Q: A glutamate sits on a helix of our target, a plasmid stabilization system protein from Betaproteobacteria, a few positions from a cluster of hydrophobic residues.

The target sequence is MSQARFLEEAEAEFLKEVQYYAGVQASGAERFRTAIEEATARALVFPMAGLSYIARTRRVFVKGYPFFLVYRLETGGIVVFAVVHESRGPGYWLSRAR

The starting nanobody is QVQLQESGGGLVQAGGSLRLSCAASGSTGIIFLMGWYRQAPGKEREFVAAITRGGTTYYADSVKGRFTISRDNAKNTVYLQMNSLKPEDTAVYYCAVPEFIFYSRAYWGQGTQVTVSS

Modelled complex:
Amino acid sequence: MSQARFLEEAEAEFLKEVQYYAGVQASGAERFRTAIEEATARALVFPMAGLSYIARTRRVFVKGYPFFLVYRLETGGIVVFAVVHESRGPGYWLSRAR
Amino acid sequence: QVQLQESGGGLVQAGGSLRLSCAASGSTGIIFLMGWYRQAPGKEREFVAAITRGGTTYYADSVKGRFTISRDNAKNTVYLQMNSLKPEDTAVYYCAVPEFIFYSRAYWGQGTQVTVSS
Repeated sequence: MSQARFLEEAEAEFLKEVQYYAGVQASGAERFRTAIEEATARALVFPMAGLSYIARTRRVFVKGYPFFLVYRLETGGIVVFAVVHESRGPGYWLSRAR
Repeated sequence: QVQLQESGGGLVQAGGSLRLSCAASGSTGIIFLMGWYRQAPGKEREFVAAITRGGTTYYADSVKGRFTISRDNAKNTVYLQMNSLKPEDTAVYYCAVPEFIFYSRAYWGQGTQVTVSS
């Protein structure tokens, strides 16, 4: 357990959704951020416990939100490729996982 | 910069208890995840326990039911209550704060020795 590295595109996706939830209700940004952090912690502590997914990735669902994180194991931790809404197909992030 | 200081290690007889503490200081910001690893002589470092800012806990199977992790967010301090200690728990225990998107590096403490005698 050392490092959960978000790709630049994944960080941008995270920040965009933080802004969205900030507009929905008081504390919305903080609650969403916490949910992402909890999902990230689960993946970092037990990287092999995530569900197998496409392109040699794994996914972990964000509790309470229609999102999952797509990640892969790397030396020293995990790399997170995307913050994905459950309704979106994978095409737009696949090149990040090559 | 974040510095981690462990304390509470020592010598204890099998069946006994110890409580480890780790205080984070410096330019900490919000620390999301804090945890404990241990390393016995000649062995690889292994995961022991971790706790999130929200209170979610994780334990290695070898310590479940005997060890309890907790934290005080106001003090940026994590605790490990170790009960029913066994000689196999003998190791240097390290506090860790892993890297996350708003924290650019992982931090490790210097370690505290725990020795469990038969």

Numbering runs sequentially along each chain. How are its mutants judged?

A: Every structure and outcome comes from computer prediction, with no assay behind it. Each mutant is compared with the incumbent, the best design so far. Substituted residues are always the binder's, and the residues they touch are the target's.

Q: Are Gly54Ser in CDR2 and Tyr103Asn in CDR3 tolerated without loss of affinity?

A: The start has no reliable pose to show their old contacts. Predicted affinity improves, and both are kept. Ser54 hydrogen-bonds to Glu38, while Asn103 finds no steady partner. The new hydroxyl plausibly helps, though neither substitution is isolated.

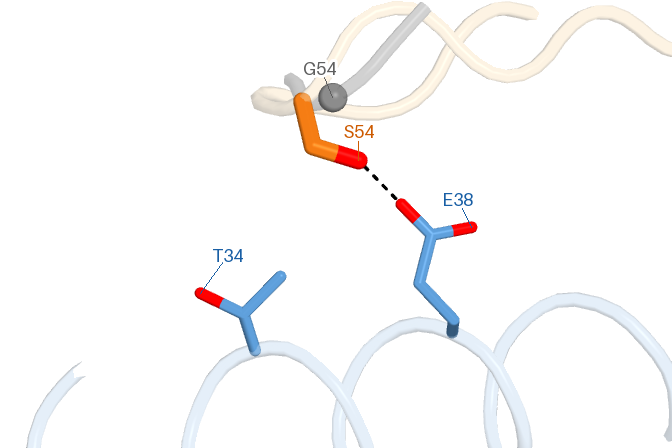
Gly54Ser beside Thr34 and Glu38, with the old side chain gray, the new orange and target residues blue. Throughout, dashed lines are the polar contacts of just the one model drawn; a bond that most other predictions lack is treated as absent in the text.

Q: Do Arg53Met and Tyr59Leu in CDR2, with Phe100Leu in CDR3, cost us anything?

A: Arg53 salt-bridges Glu37, Tyr59 grazes Phe46, and Phe100 rests on Glu37 and Thr40. Predicted binding drops and the pose becomes uncertain. Losing the charge pair may contribute.

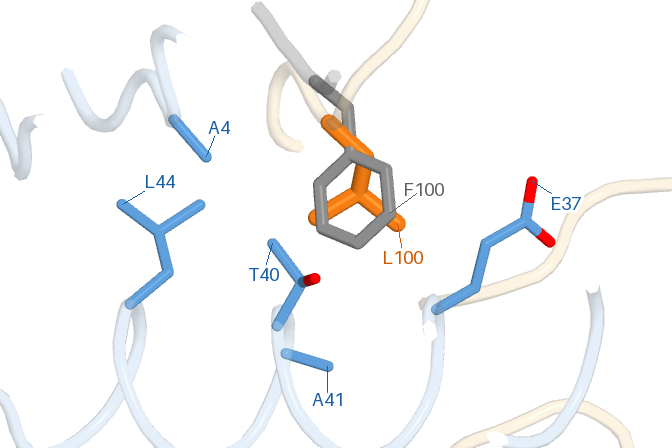
Phe100Leu near target Glu37 and Thr40.

Q: Would a mutant with Arg53Tyr, Phe100His and Phe102Asn bind better or worse?

A: Beyond those Arg53 and Phe100 contacts, Phe102 lies against Glu11 and Phe14. The prediction is far worse, with no dependable pose. Removing a salt bridge while making hydrophobic contacts polar probably compounds the damage.

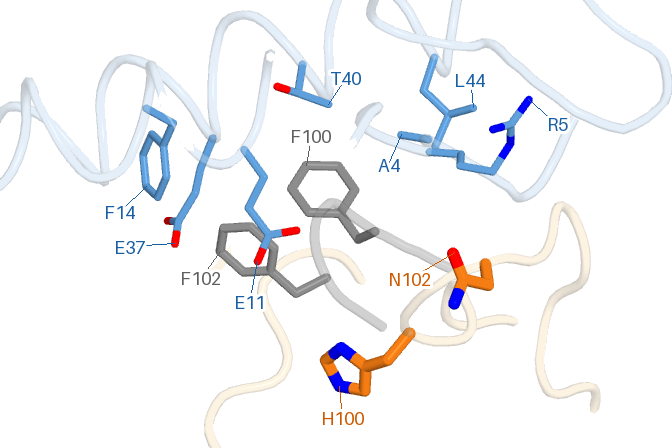
Phe100His and Phe102Asn on the earlier pose, near target Glu11, Phe14, Glu37 and Thr40.

Q: Is Thr56Asp in CDR2 tolerated?

A: Thr56 hydrogen-bonds to Glu38. Predicted affinity falls sharply, and no clear pose survives. Aspartate replaces a hydrogen-bond donor with a negative charge, which the glutamate likely repels.

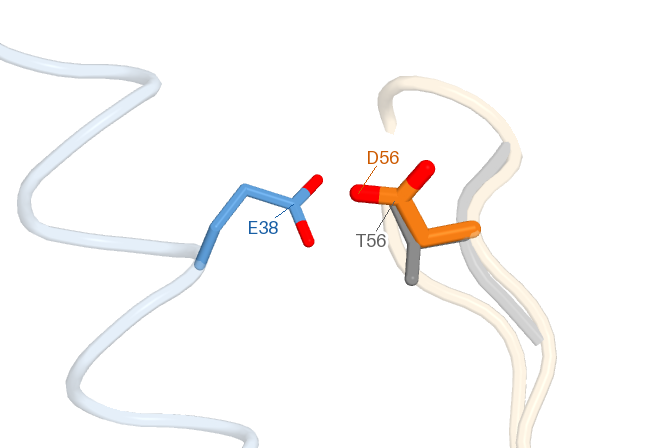
Thr56Asp on the earlier pose, beside target Glu38.

Q: Is there a cost to Leu33Tyr in CDR1 with Ile101Arg in CDR3?

A: Leu33 sits against Ala41, and Ile101 against Phe6. The computed cost is large, and the binder no longer settles. Tyrosine may crowd the helix, or arginine may suit Phe6 poorly.

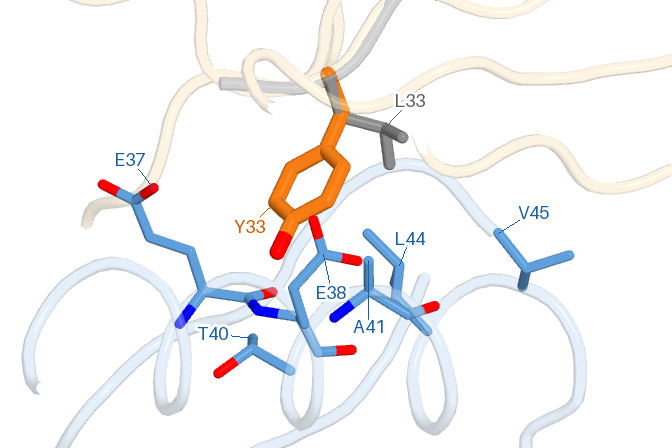
Leu33Tyr on the earlier pose, near target Ala41 and Leu44.

Q: Should I order Phe32Met with Thr56Ser and Tyr58Phe?

A: Phe32 in CDR1 touches Glu37, Thr56 bonds to Glu38, and Tyr58 in CDR2 covers Arg42, Val45 and Phe46. Expected binding is much worse, without a trustworthy pose. The substitutions look mild, and the contacts don't identify a culprit.

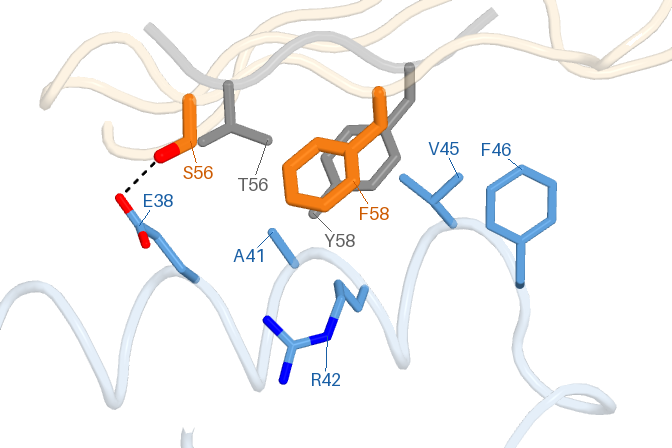
Tyr58Phe and Thr56Ser near target Glu38, Arg42, Val45 and Phe46.

Q: Does affinity survive Arg53Tyr, Thr56Asn and Phe102Trp?

A: The old residues engage Glu37, Glu38 and the Glu11 and Phe14 patch, respectively. Modelled affinity collapses, as does confidence in the pose. The salt bridge is gone again, and the larger asparagine and tryptophan may also fit poorly.

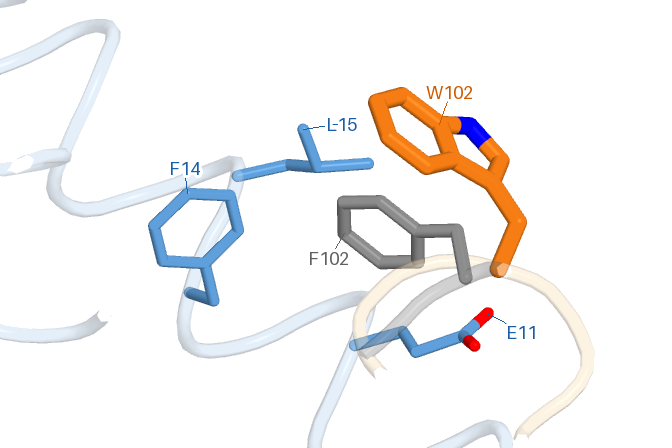
Phe102Trp near target Glu11, Phe14 and Leu15.

Q: Do Tyr58Asn and Phe100Tyr cost any binding?

A: Tyr58 spans Arg42, Val45 and Phe46, while Phe100 meets Glu37 and Thr40. The predicted loss is heavy, leaving the placement unresolved. Asparagine probably cannot cover the ring's surface, though Tyr100 may share the blame.

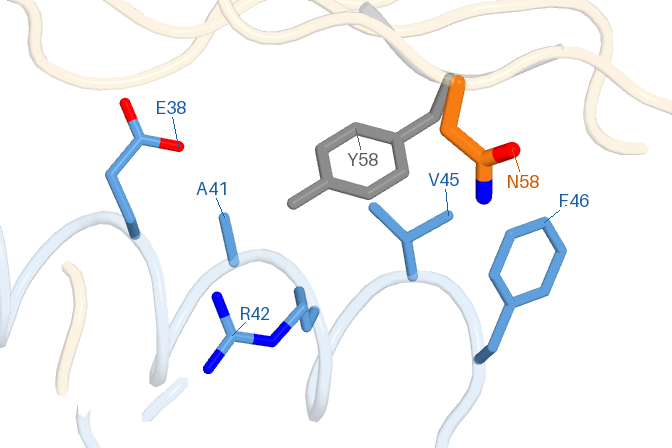
Tyr58Asn on the earlier pose, near target Arg42, Val45 and Phe46.

Q: Is Thr56Ser with Ile101Arg better or worse than the incumbent?

A: Thr56 bonds to Glu38, and Ile101 contacts Phe6. Neither: predicted binding is about the same, so the incumbent stays. Ser56 preserves the hydrogen bond, while Arg101 just brushes Ala4. This shifts suspicion for the earlier losses toward Leu33Tyr, and toward Phe32Met or Tyr58Phe.

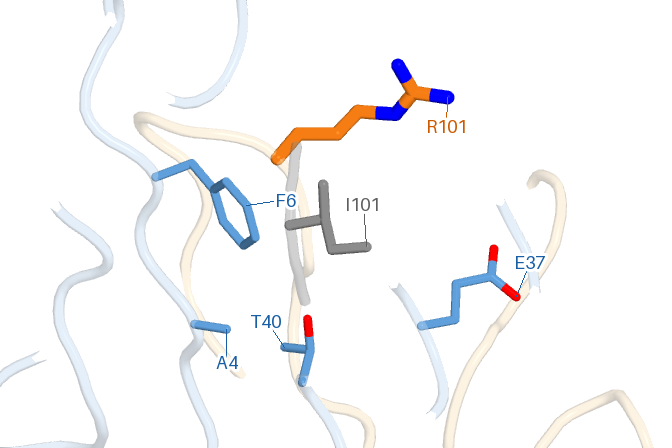
Ile101Arg near target Ala4 and Phe6.

Q: Is Phe32Tyr tolerated on its own?

A: Phe32 leans on Glu37. Yes, computed affinity is essentially unchanged, and the incumbent remains. Tyr32 makes the same contact, so the hydroxyl seems to add little.

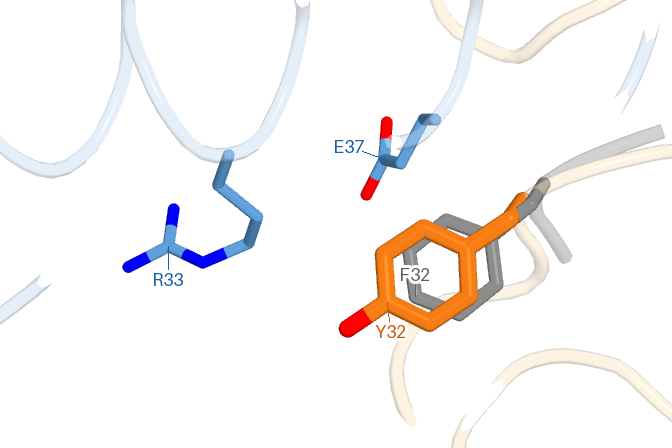
Phe32Tyr near target Arg33 and Glu37.

Q: Do we pay for Arg53Tyr with Tyr58Asp?

A: Arg53 pairs with Glu37, and Tyr58 covers Arg42, Val45 and Phe46. Predicted binding plunges, and no firm pose emerges. The mutant removes a positive charge and adds a negative one near an acidic helix, likely a poor trade for the lost ring too.

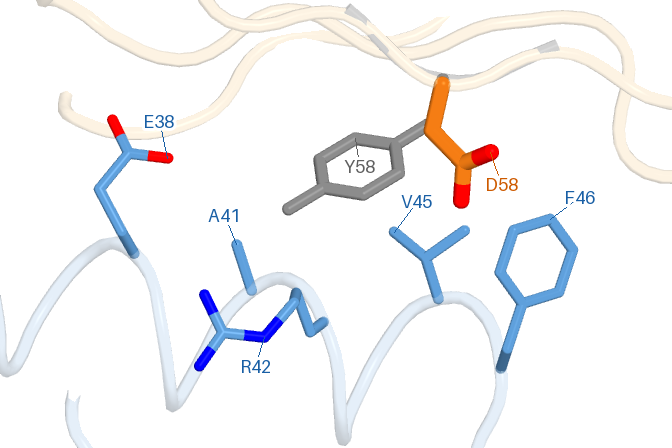
Tyr58Asp on the earlier pose, near target Glu38, Arg42, Val45 and Phe46.

Q: How does a CDR3 mutant with Ala96Ser, Phe102Ile and Arg105Pro compare?

A: Only Phe102 has steady contacts, with Glu11 and Phe14. Predicted binding is better, and this becomes the incumbent. Ser96 touches Met1 and hydrogen-bonds to its backbone, Ile102 meets Phe6 and Phe14, and Pro105 skims Q3, the glutamine of the target's first strand.

The loop also rearranges. The binder's Phe100 leaves Glu37 and Thr40, its Ile101 moves there from Phe6, and its Asn103 hydrogen-bonds to the backbone of Ala4 and Phe6. That strand pairing may explain the gain, but no single substitution can claim it.

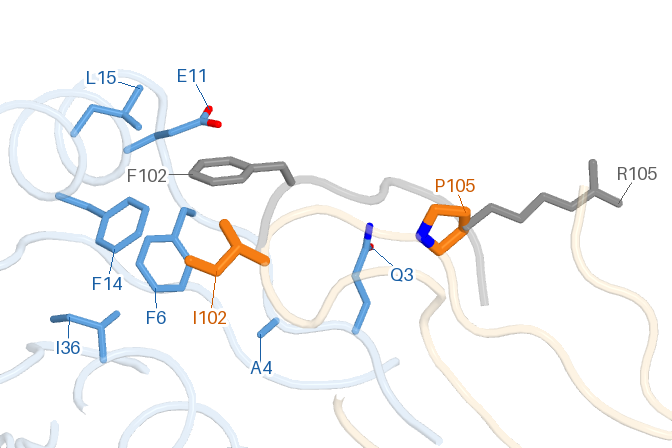
Phe102Ile and Arg105Pro near target Gln3, Phe6 and Phe14.

Q: Are Ile101Leu and Ala106Val tolerated in CDR3?

A: Ile101 now contacts Glu37 and Thr40, and Ala106 lightly touches Met1 and Ser2. Modelled affinity rises, so both carry forward. Leu101 additionally reaches Phe14, and Val106 packs against Met1, Ser2 and Gln3. Either could help by filling space.

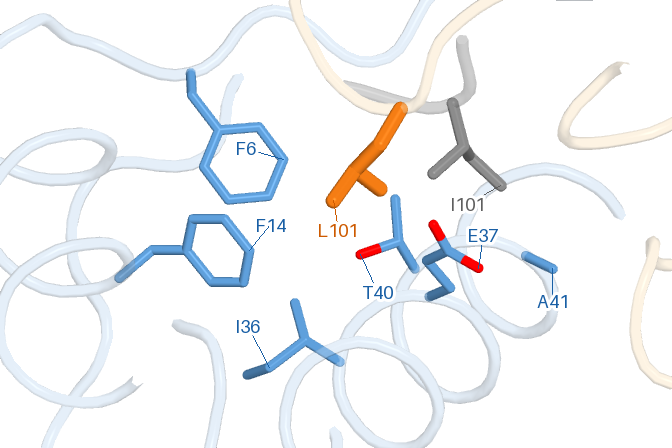
Ile101Leu near target Phe14, Glu37 and Thr40.

Q: Is any binding lost with Phe32Tyr, Thr52Val and Thr56Arg?

A: Phe32 now touches Glu37, Thr40, Ala41 and Leu44, while both CDR2 threonines hydrogen-bond to Glu38. The predicted loss is severe, with no convincing pose. Valine lacks the hydroxyl, and arginine may be too long despite its complementary charge. Tyr32 was harmless before, but its surroundings have changed.

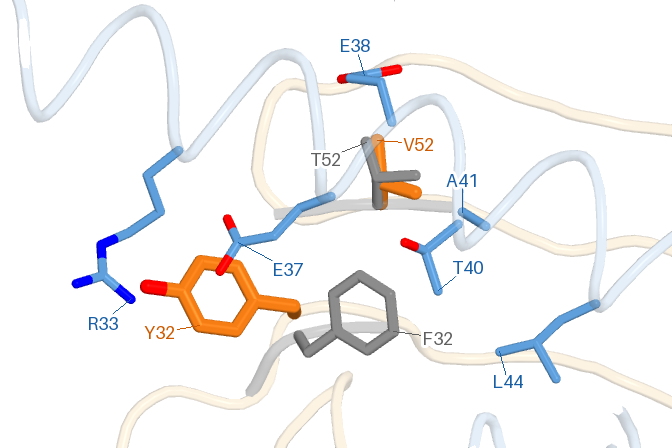
Phe32Tyr and Thr52Val near target Glu37, Glu38 and Thr40.

Q: Would Leu101Thr be worth ordering?

A: Leu101 contacts Phe14, Glu37 and Thr40. It is predicted to bind far worse. Thr101 holds no steady contact, the binder's Phe32 loses Thr40, and its Asn103 loses the backbone bond to Ala4. Threonine seems too short and polar to anchor the rearranged loop. Arginine's earlier tolerance here came in a different loop arrangement.

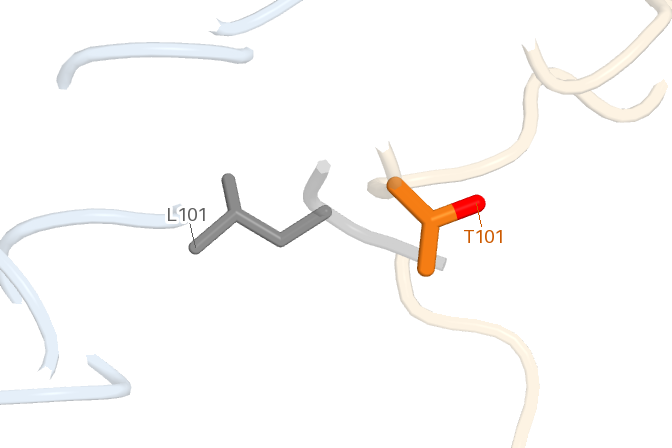
Leu101Thr with the old binder laid onto the new pose, and no target residue near enough to draw.

Q: Can the binder tolerate Tyr59Val with Asn103His?

A: Tyr59 grazes Phe46, while Asn103 lies against Arg5 and bonds to the backbone of Ala4 and Phe6. Computed affinity drops steeply. Neither new residue keeps a steady contact, and the pose shifts. The binder's Phe100 moves onto Phe6, Phe14 and Ile36, while its Phe47 loses Phe46, Leu101 loses Thr40 and Ile102 loses Phe6. Disrupted strand pairing is the likelier cause.

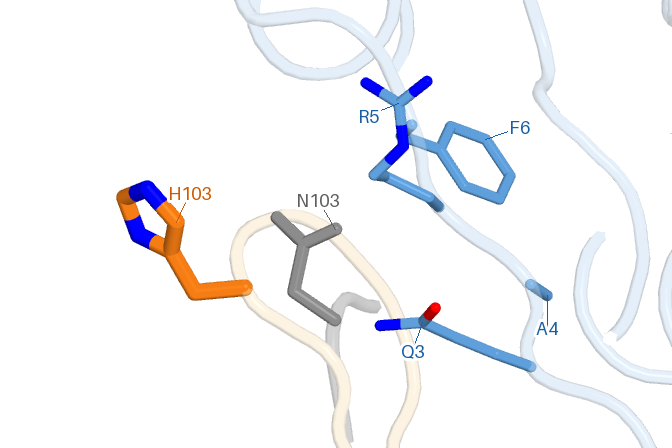
Asn103His near target Ala4, Arg5 and Phe6.

Q: Do Ser54Gly, Ile102Phe and Asn103Tyr carry a cost?

A: Ser54 bonds to Glu38, Ile102 touches Phe6, Glu11 and Phe14, and Asn103 pairs with the strand. Restoring these starting residues greatly weakens predicted binding and leaves the pose undefined. A hydroxyl is lost, and the bulky rings may obstruct the pairing.

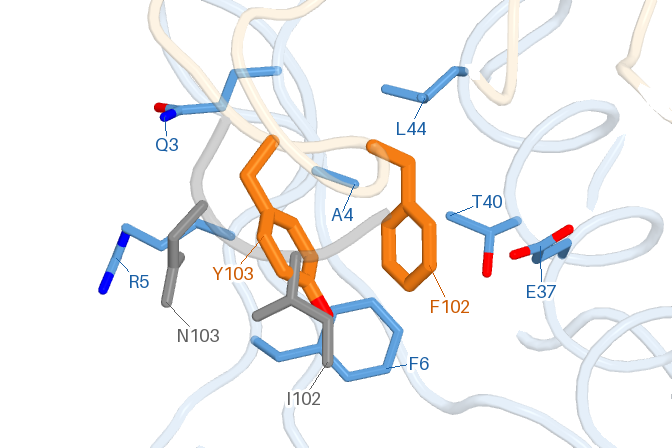
Ile102Phe and Asn103Tyr on the earlier pose, near target Ala4, Arg5 and Phe6.

Q: Does Pro98Leu in CDR3 bind better or worse?

A: Pro98 rests against Met1. Better, by prediction, and it becomes the incumbent. Leu98 retains Met1, and the binder's Leu101 gains Phe6 and Ile36. Releasing proline's backbone constraint may let the loop sit deeper.

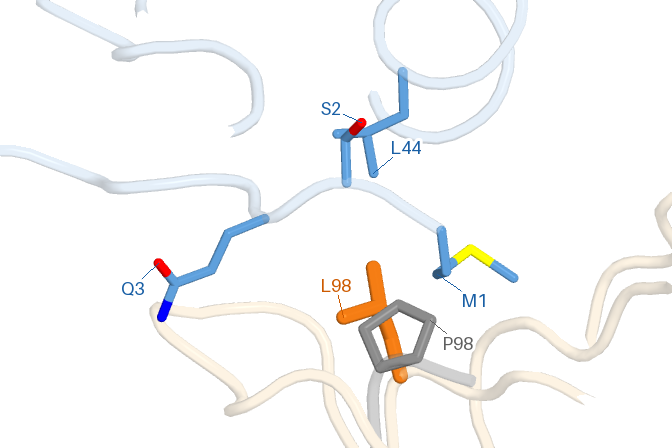
Pro98Leu near target Met1 and Leu44.

Q: Is Ile102Leu tolerated?

A: Ile102 packs against Phe6, Glu11 and Phe14. Yes, predicted affinity holds about level, and the incumbent stands. Leu102 touches the same residues, suggesting that either aliphatic shape fits.

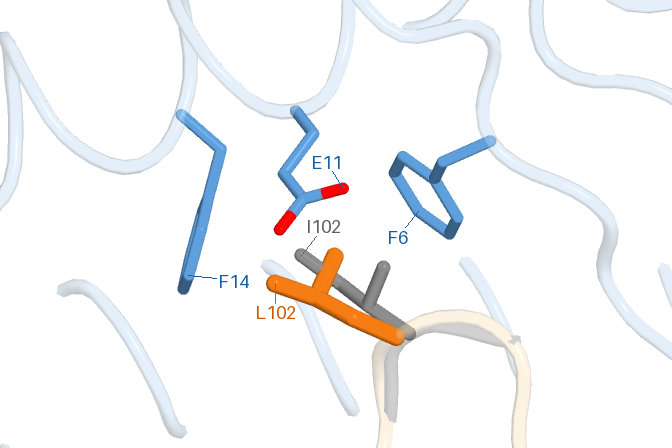
Ile102Leu near target Phe6, Glu11 and Phe14.

Q: Which design comes out best overall?

A: The one carrying Gly54Ser, Ala96Ser, Pro98Leu, Ile101Leu, Phe102Ile, Tyr103Asn, Arg105Pro and Ala106Val. Its predicted binding is far better than the start's, and its modelled interface is confident.

Its sequence is QVQLQESGGGLVQAGGSLRLSCAASGSTGIIFLMGWYRQAPGKEREFVAAITRSGTTYYADSVKGRFTISRDNAKNTVYLQMNSLKPEDTAVYYCSVLEFLINSPVYWGQGTQVTVSS

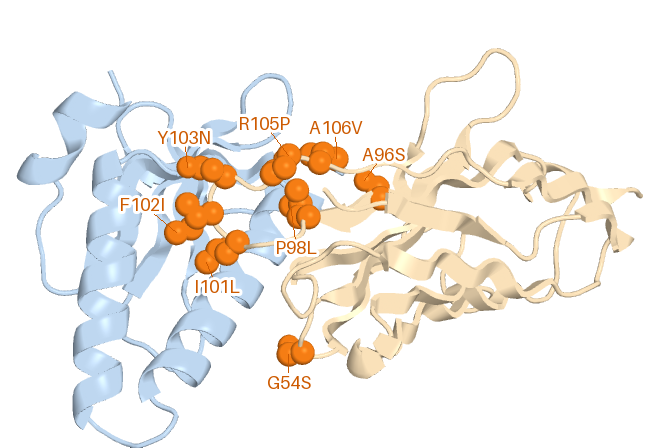
The final complex, with the target pale blue, the binder pale orange and side chains that differ from the start as orange spheres.

Q: What does this target want from a binder?

A: The predictions favor small hydroxyl donors at binder positions 52, 54 and 56 around the target's Glu38, and Arg53 opposite its Glu37. The binder's Phe32 and Leu33 cover the helix near Ala41, while its Tyr58 and framework Phe47 cover Val45 and Phe46.

In CDR3, they favor leucine at 101 and isoleucine or leucine at 102 against the target's Phe6 and Phe14, with Asn103 pairing along its strand. The binder's Ser96, Leu98 and Val106, together with framework Tyr37 and Trp108, surround the target's Met1.

They disfavor aspartate at binder position 56 and threonine at 101. Removing Arg53, replacing Tyr58, enlarging Leu33 or putting a ring at 103 also looks risky, though that evidence comes only from combined substitutions.